# Mutating a minibinder against an ABM domain-containing protein

The binder covered a largely hydrophobic surface where strands and helices of the target meet, flanked by a proline-rich loop and acidic side chains. The target was an ABM domain-containing protein from the Terrabacteria group, possibly a single domain of it, and the minibinder had 93 residues.

Target sequence: MGSSMIRYQVRPGRADENVALIEAVYAQLAAERPEGIHYATFRLPDGVSFMHIVIDSDQPGRILGELAAFKAFVGEIDSRCEEPPIATELTLVGSYAVAS

Starting binder: SKKEKELQELAEELKKEIEKLTELGFPYVGSFVNRLARKVREERKNGEKIDFEEYLKLLKTIRRMFESAAGKNLTKDQKKFYKVLEKAIKLLE

Structure prediction before any mutation:
Amino acid sequence: MGSSMIRYQVRPGRADENVALIEAVYAQLAAERPEGIHYATFRLPDGVSFMHIVIDSDQPGRILGELAAFKAFVGEIDSRCEEPPIATELTLVGSYAVAS
Amino acid sequence: SKKEKELQELAEELKKEIEKLTELGFPYVGSFVNRLARKVREERKNGEKIDFEEYLKLLKTIRRMFESAAGKNLTKDQKKFYKVLEKAIKLLE
Repeated sequence: MGSSMIRYQVRPGRADENVALIEAVYAQLAAERPEGIHYATFRLPDGVSFMHIVIDSDQPGRILGELAAFKAFVGEIDSRCEEPPIATELTLVGSYAVAS
Repeated sequence: SKKEKELQELAEELKKEIEKLTELGFPYVGSFVNRLARKVREERKNGEKIDFEEYLKLLKTIRRMFESAAGKNLTKDQKKFYKVLEKAIKLLE
């Protein structure tokens, strides 16, 4: 059980594709409602940087990795990235009314 | 070549080992590892000339991603993956 973020930058012109793949992930999550994961994704103000956050989740890589839409999202992410995905461990200081 | 075969074997081992890792960053590492394994397998199958500097660069990117995802205190499974990764890097340096 822990919190972390993944931050990366996609190549110019690849951001809309990246968003579409992410939207498919959230559509699958909404349909299947797996337990034990609290997940959010942000597109940053530069339009090409993305941040994925898990909050107090158990084995989030396994949960996400079993989703077909997540496999599609990450499957060629190397080809979309200008800067590779870098993980950062987070310590949860507080949370309030996080979307579910 | 023998070096190409060993690289392919190590890449397949990395692919096998990354599947055991469950923290958030490891599916992203897995994506890069899967492309490594597929690339070397296909290039060897097709008789293509292997650019070892390109593979070394990719392996080093994988190492940076792994280290960010794993943190300071590696689990047993993380140590095994890292050991194979370092062996692959050393093969090409």

The structures and the outcomes judged from their interfaces were all computed, not measured.

At the start, Leu24, Pro27 and Tyr28 of the binder's second helix lay against nonpolar target residues, including Ile6, Val54 and Phe70. Further along, Ser31, Phe32 and Arg35 met the target between Val74 and Pro85, while the third helix followed target Pro84 to Ala87. Each mutant was made from, and compared with, the best design so far, called the incumbent.

## The second helix and the flanking contacts

With S31V and F32V in place, the binder was predicted to bind far worse than the starting design. Binder Ser31 had hydrogen-bonded to the backbone of target Val74 and Gly75, and Phe32 had rested against Asp78 and Pro85. The mutant could not be placed reliably on the target. Valine lacks both a hydroxyl and a broad ring, so either mutation could have been responsible.

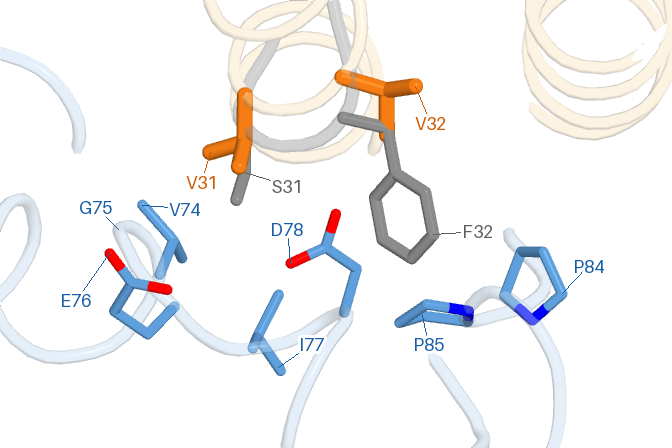
S31V and F32V near target Val74, Asp78 and Pro85, with old side chains gray, new ones orange and target residues blue. The close-ups each come from a single predicted structure, whose polar contacts are dashed; the text goes by what most predictions agree on, which may be fewer bonds.

The computed verdict on E23F with A69Q was a severely impaired binder. Glu23, in a binder loop, had only grazed target Gly61, and Ala69, in the third helix, had only brushed Ala87. No trustworthy binding arrangement emerged, and those faint original contacts did not explain why.

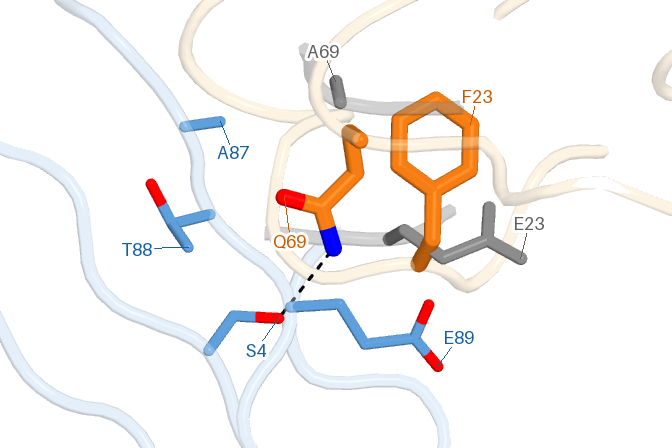
A69Q and E23F, shown with target Ser4, Ala87, Thr88 and Glu89.

If tested, R64V was expected to come out behind the incumbent. Arg64, in the binder's third helix, had lain against target Ile86. Valine met Ala87 and Glu89 instead, and the binder sat differently on the target. The short, branched side chain may have been a poor substitute for arginine's long stem.

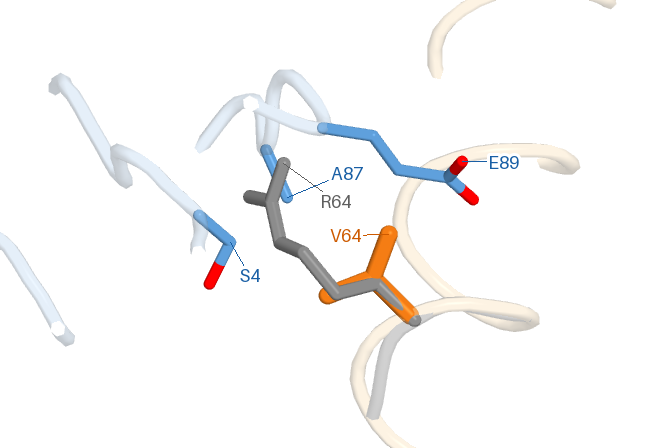
R64V near target Ser4, Ala87 and Glu89, with the old binder laid onto the new pose.

## The hydrophobic pocket and its surroundings

The affinity of the L24F mutant was estimated to be higher than the incumbent's. Binder Leu24 had touched target Met5, Ile6 and Val54. Phenylalanine kept these partners and also reached Ser4, Tyr39, His52, Pro60 and Leu64, suggesting that the ring filled a pocket leucine had left partly empty. Nearby, binder Thr22 lost touch with Gln59 but gained a backbone hydrogen bond to Arg62. This mutant became the incumbent.

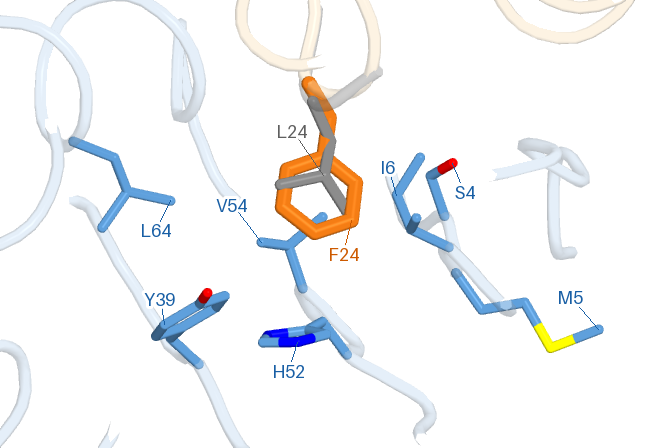
L24F among target Ile6, Tyr39, His52, Val54 and Leu64.

Carrying Y28F and T61I, the binder was predicted to bind about as well as the incumbent. Like the tyrosine before it, binder Phe28 nestled among target Ile6, Phe70, Phe73, Val74, Ile77 and Pro85. Ile61 met target Pro84 just as threonine had. Removing the hydroxyls changed no partners, and neither mutation was kept.

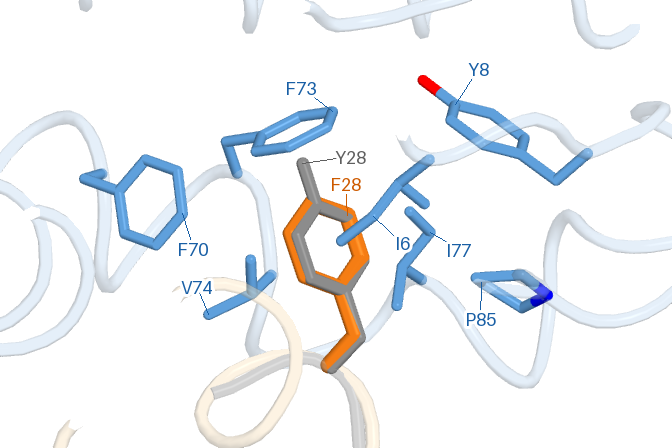
Y28F among target Ile6, Phe70, Phe73, Val74, Ile77 and Pro85.

For F24Y with F32T, the modelled verdict was a much weaker binder. Binder Tyr24 hydrogen-bonded to target Tyr39 but gave up Ser4, Met5 and His52. Where Phe32 had covered Asp78, Pro84 and Pro85, threonine only skimmed Asp78, and binder Ser68 also lost Ile86. Uncovering the prolines was a plausible cause, although this mutant could not separate the two mutations.

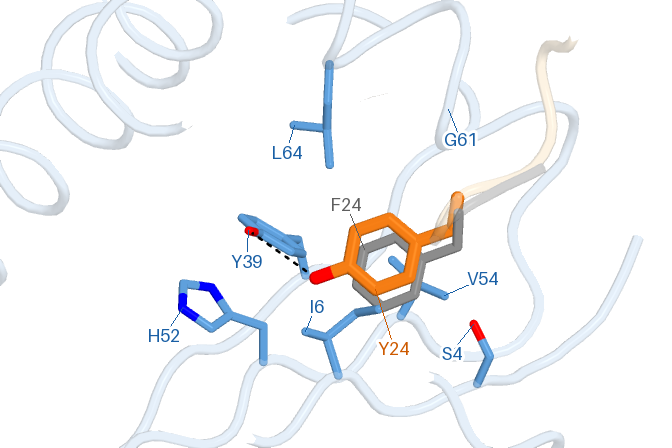
F24Y with target Ile6, Tyr39, His52, Val54 and Leu64.

## The first helix

In a test, E12D was expected to finish level with the incumbent. Neither glutamate nor aspartate at this position in the binder's first helix made lasting contact with the target. A salt bridge that the incumbent formed between binder Arg38 and target Glu76 disappeared without apparent cost. The incumbent stayed.

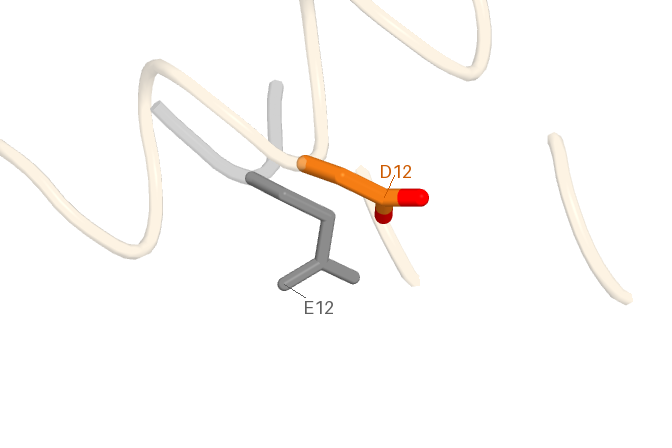
E12D, with no target residue close enough to be drawn.

## Along the second helix

The estimated affinity of the mutant combining F24T and S31T fell far below the incumbent's. Binder Phe24 had occupied the pocket by target Tyr39 and Val54, while Ser31 had hydrogen-bonded to Asp78 and the backbone of Val74. The mutant found no dependable position on the target. Threonine was probably too small and polar for the pocket, but its extra methyl at position 31 might also have interfered.

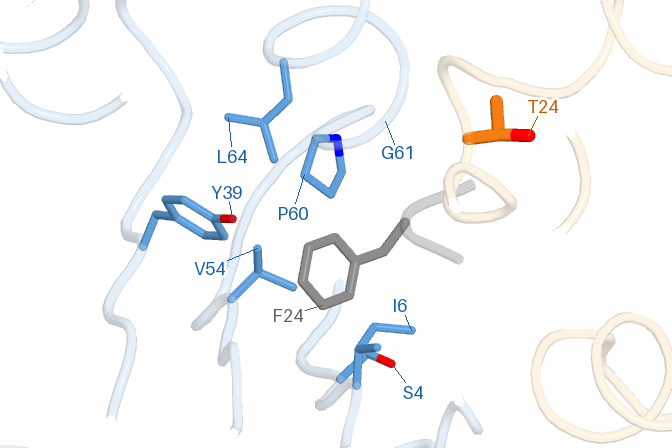
F24T near target Ile6, Tyr39, Val54 and Leu64, with the variant laid onto the earlier design's pose.

With Y28F alone, predicted binding was essentially unchanged. The binder's ring again met target Ile6, Phe70, Phe73, Val74, Ile77 and Pro85. This nonpolar patch appeared to make no use of the tyrosine hydroxyl. The incumbent kept Tyr28.

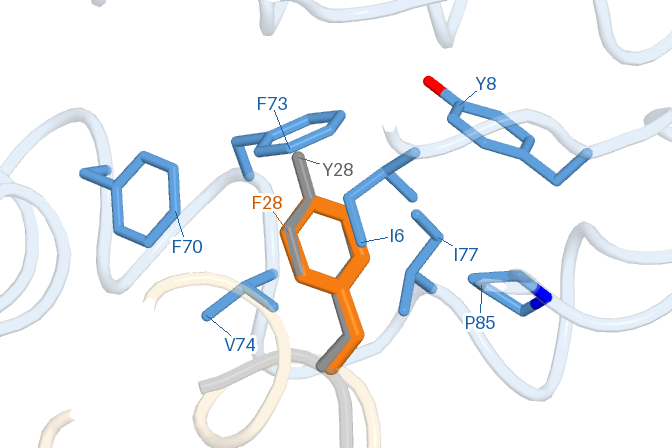
Y28F beside target Phe70, Phe73, Val74 and Ile77.

The computed verdict on F24Y with R64E was a binder equivalent to the incumbent, and the pair was not adopted. Binder Tyr24 retained target Ile6, Tyr39, Val54, Pro60 and Leu64, while losing Ser4, Met5 and His52. Glu64 stayed against Ile86 despite the reversed charge, suggesting that side-chain reach mattered more there. The bridge from binder Arg38 to Glu76 lapsed again. Since tyrosine was tolerated here, F32T became the likelier cause of the earlier drop with F24Y and F32T.

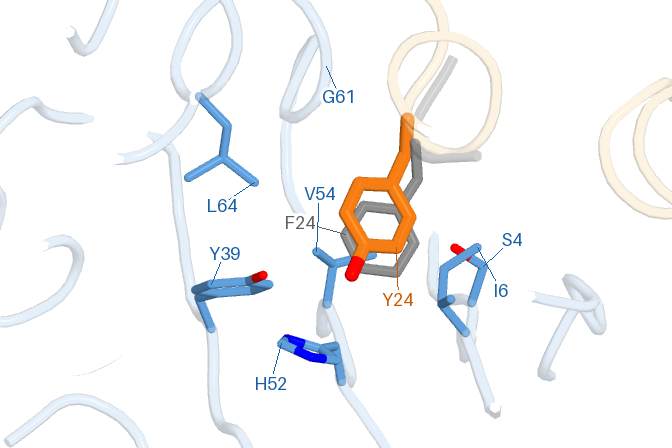
F24Y beside target Ile6, Tyr39, Val54 and Leu64.

## The edge at target Glu76

If tested, R38K was expected to draw level with the incumbent. Arg38, on the binder's second helix, had formed the salt bridge to target Glu76. Lysine preserved the charge but made no persistent target contact, so the bridge seemed to contribute little.

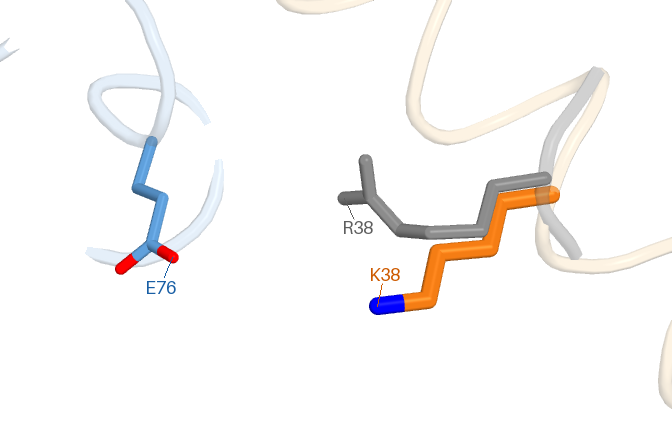
R38K near target Glu76.

The R38L mutant's affinity was estimated to be close to the incumbent's. Leucine removed the charge altogether and likewise did not engage the target. This fitted the general tendency of exposed salt bridges to add little, because water competes for both partners. The binder kept Arg38.

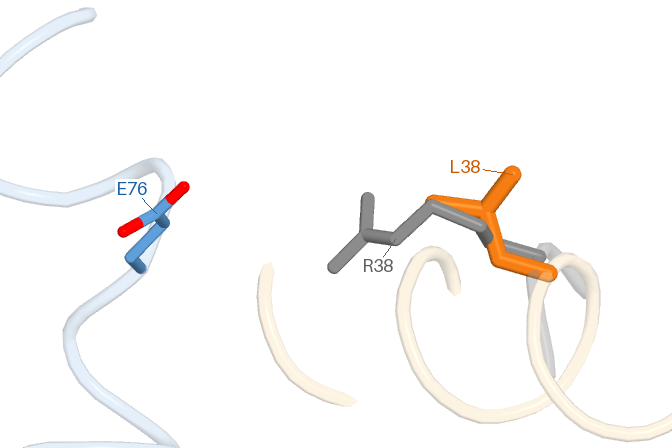
R38L near target Glu76.

## The face over target Phe70 and Pro85

With P27V and F32H in place, the binder was predicted to bind far worse. Binder Val27 touched target Gly61 and Phe70, as proline had. His32 kept Asp78 and Pro85 but lost Pro84. Elsewhere, binder Thr22 lost its close contact with Arg62, and Phe24 lost Ser4 and Met5. A smaller, more polar ring may have suited the prolines poorly, though valine could not be cleared.

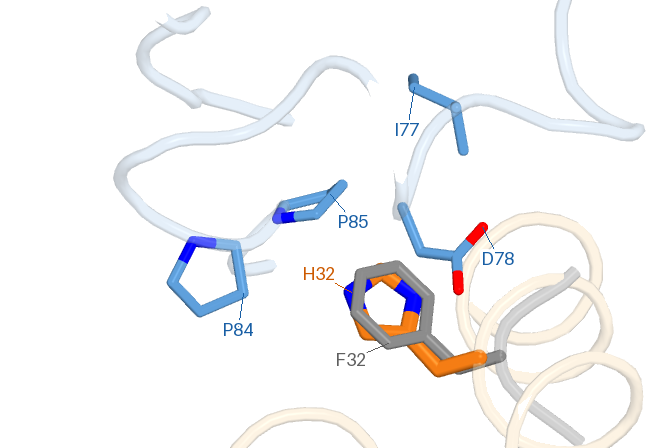
F32H with target Ile77, Asp78, Pro84 and Pro85.

For Y28L with A69Y, the predicted verdict was a greatly impaired binder. Binder Leu28 held on to target Ile6, Val74 and Ile77 but no longer reached Phe70, Phe73 or Pro85. Tyr69 went well beyond alanine's faint contact, meeting Ile6 and Ala87 and hydrogen-bonding to the Pro85 backbone. Meanwhile binder Phe24 lost Met5 and His52, and Thr22 slipped from Arg62. Either the missing ring at 28 or the added bulk at 69 could have unsettled the fit.

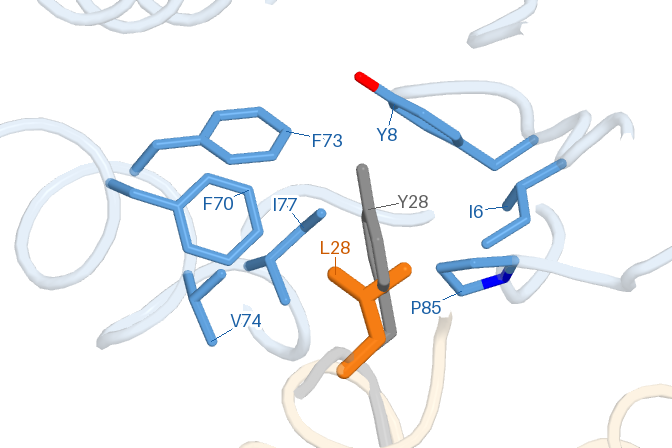
Y28L among target Ile6, Phe70, Phe73, Val74, Ile77 and Pro85.

On testing, E23K with Y28F was expected to fall behind the incumbent. Binder Phe28 kept all of tyrosine's partners. Lys23 traded glutamate's glancing contact with target Gly61 for a salt bridge to Glu89, while binder Ser68 no longer lay against Ile86 and Ala87. Because Y28F alone had been neutral, E23K was the likely cause, perhaps by shifting the binder along the target's strand.

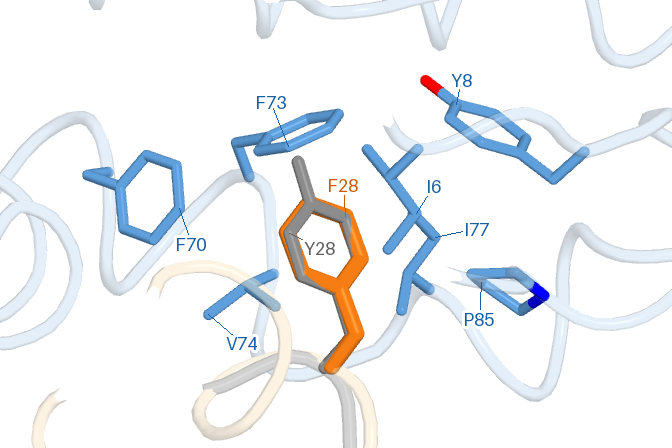
Y28F with target Ile6, Phe70, Phe73 and Pro85.

The affinity of the mutant combining P27L and Y28F was estimated to exceed the incumbent's. Binder Leu27 kept proline's contacts with target Gly61 and Phe70 and extended to Leu64 and Gly65, while Phe28 kept the usual partners. Binder Thr22 lost its backbone hydrogen bond to Arg62, and Phe24 lost Ser4 and Met5. With Y28F neutral alone, the gain probably came from leucine covering the helix surface left open by the target's glycines. Both mutations joined L24F in the new incumbent.

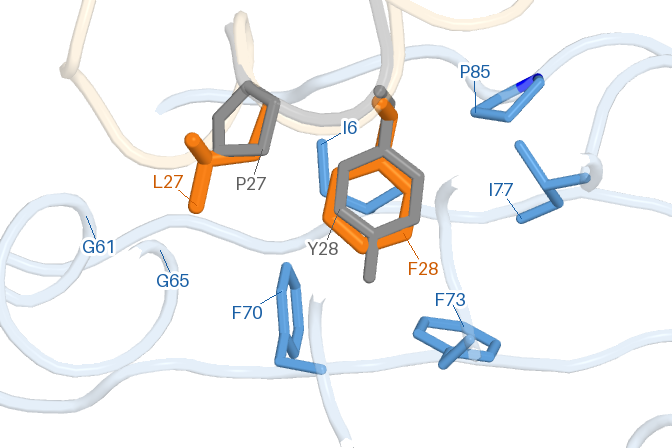
Y28F and P27L with target Ile6, Gly61, Gly65, Phe70 and Phe73.

## The first helix and the rim at target Asp78

With E13K in place, the binder was predicted to bind much as before. This position in the binder's first helix made no sustained target contact with either charge, which probably explained the indifference. The mutation was not kept.

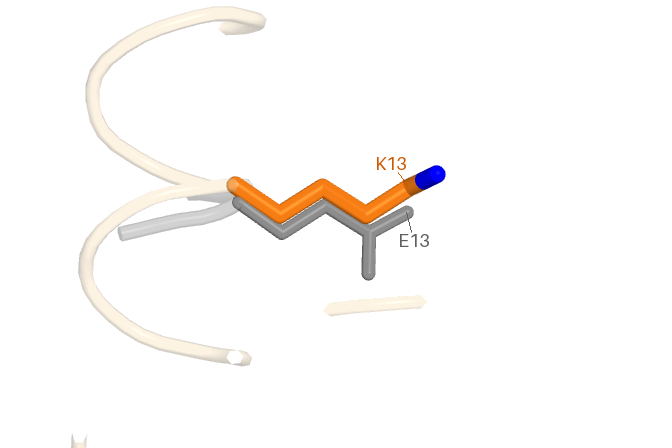
E13K, with no target residue near enough to be shown.

The modelled verdict on R35K with M65Q was an equivalent binder, leaving the incumbent in place. Binder Lys35 still lay against target Asp78 but lacked arginine's salt bridge. Gln65 kept Pro84 and replaced methionine's nonpolar contact with Pro85 by a hydrogen bond to its backbone. Binder Ser31 lost its bond to the Val74 backbone, and Ser68 lost Ile86. These changes may have offset one another, or each may have been minor.

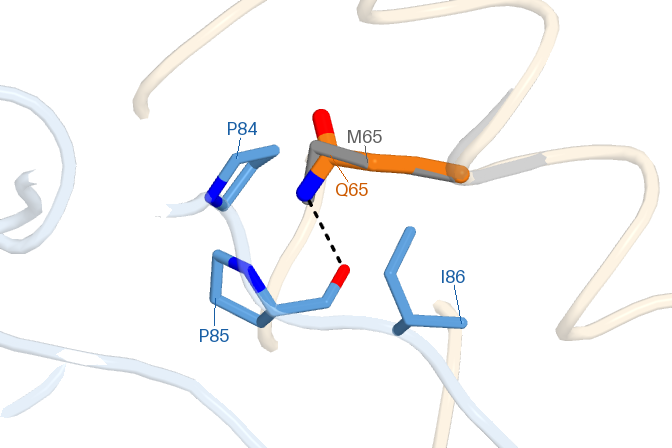
M65Q beside target Pro84, Pro85 and Ile86.

## The assembled interface

The best design overall carried L24F, P27L and Y28F. It was predicted to bind better than the start, and its interface was modelled with confidence.

Final binder: SKKEKELQELAEELKKEIEKLTEFGFLFVGSFVNRLARKVREERKNGEKIDFEEYLKLLKTIRRMFESAAGKNLTKDQKKFYKVLEKAIKLLE

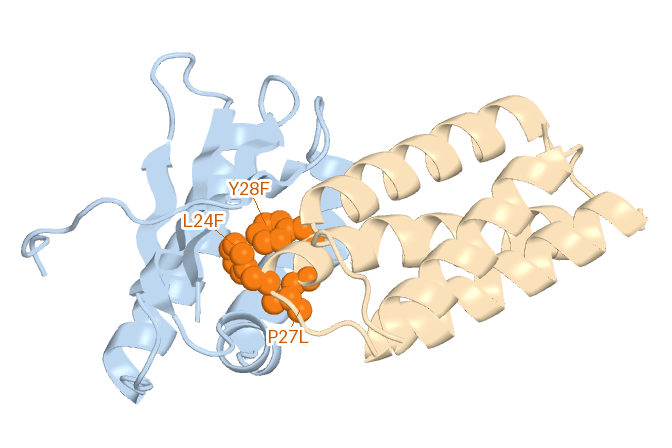
The whole final complex, with the target pale blue, the binder pale orange and the side chains that differ from the start as orange spheres.

The predictions favored a nonpolar core on the binder's second helix. Position 24 did best with an aromatic ring in the pocket formed by target Ile6, Tyr39, Val54 and Leu64. Position 27 favored leucine across Gly61, Leu64, Gly65 and Phe70. Position 28 accepted phenylalanine or tyrosine against Phe70, Phe73 and Ile77. The predictions also favored keeping Ser31, for hydrogen bonds around Val74 and Asp78, and Phe32, over Pro84 and Pro85, although these were only ever changed in double mutants.

On the third helix, arginine or glutamate at binder position 64 maintained contact with target Ile86, and Ser68 hydrogen-bonded to the Ala87 backbone. Binder positions 12, 13, 35, 38, 61 and 65 tolerated the changes tried. The predictions argued against valine at 64 and lysine at 23 and, less certainly, against enlarging Ala69 or replacing the rings at 24, 28 and 32 with smaller side chains. Overall, they favored fuller coverage of the target's hydrophobic surface over salt bridges at its edge.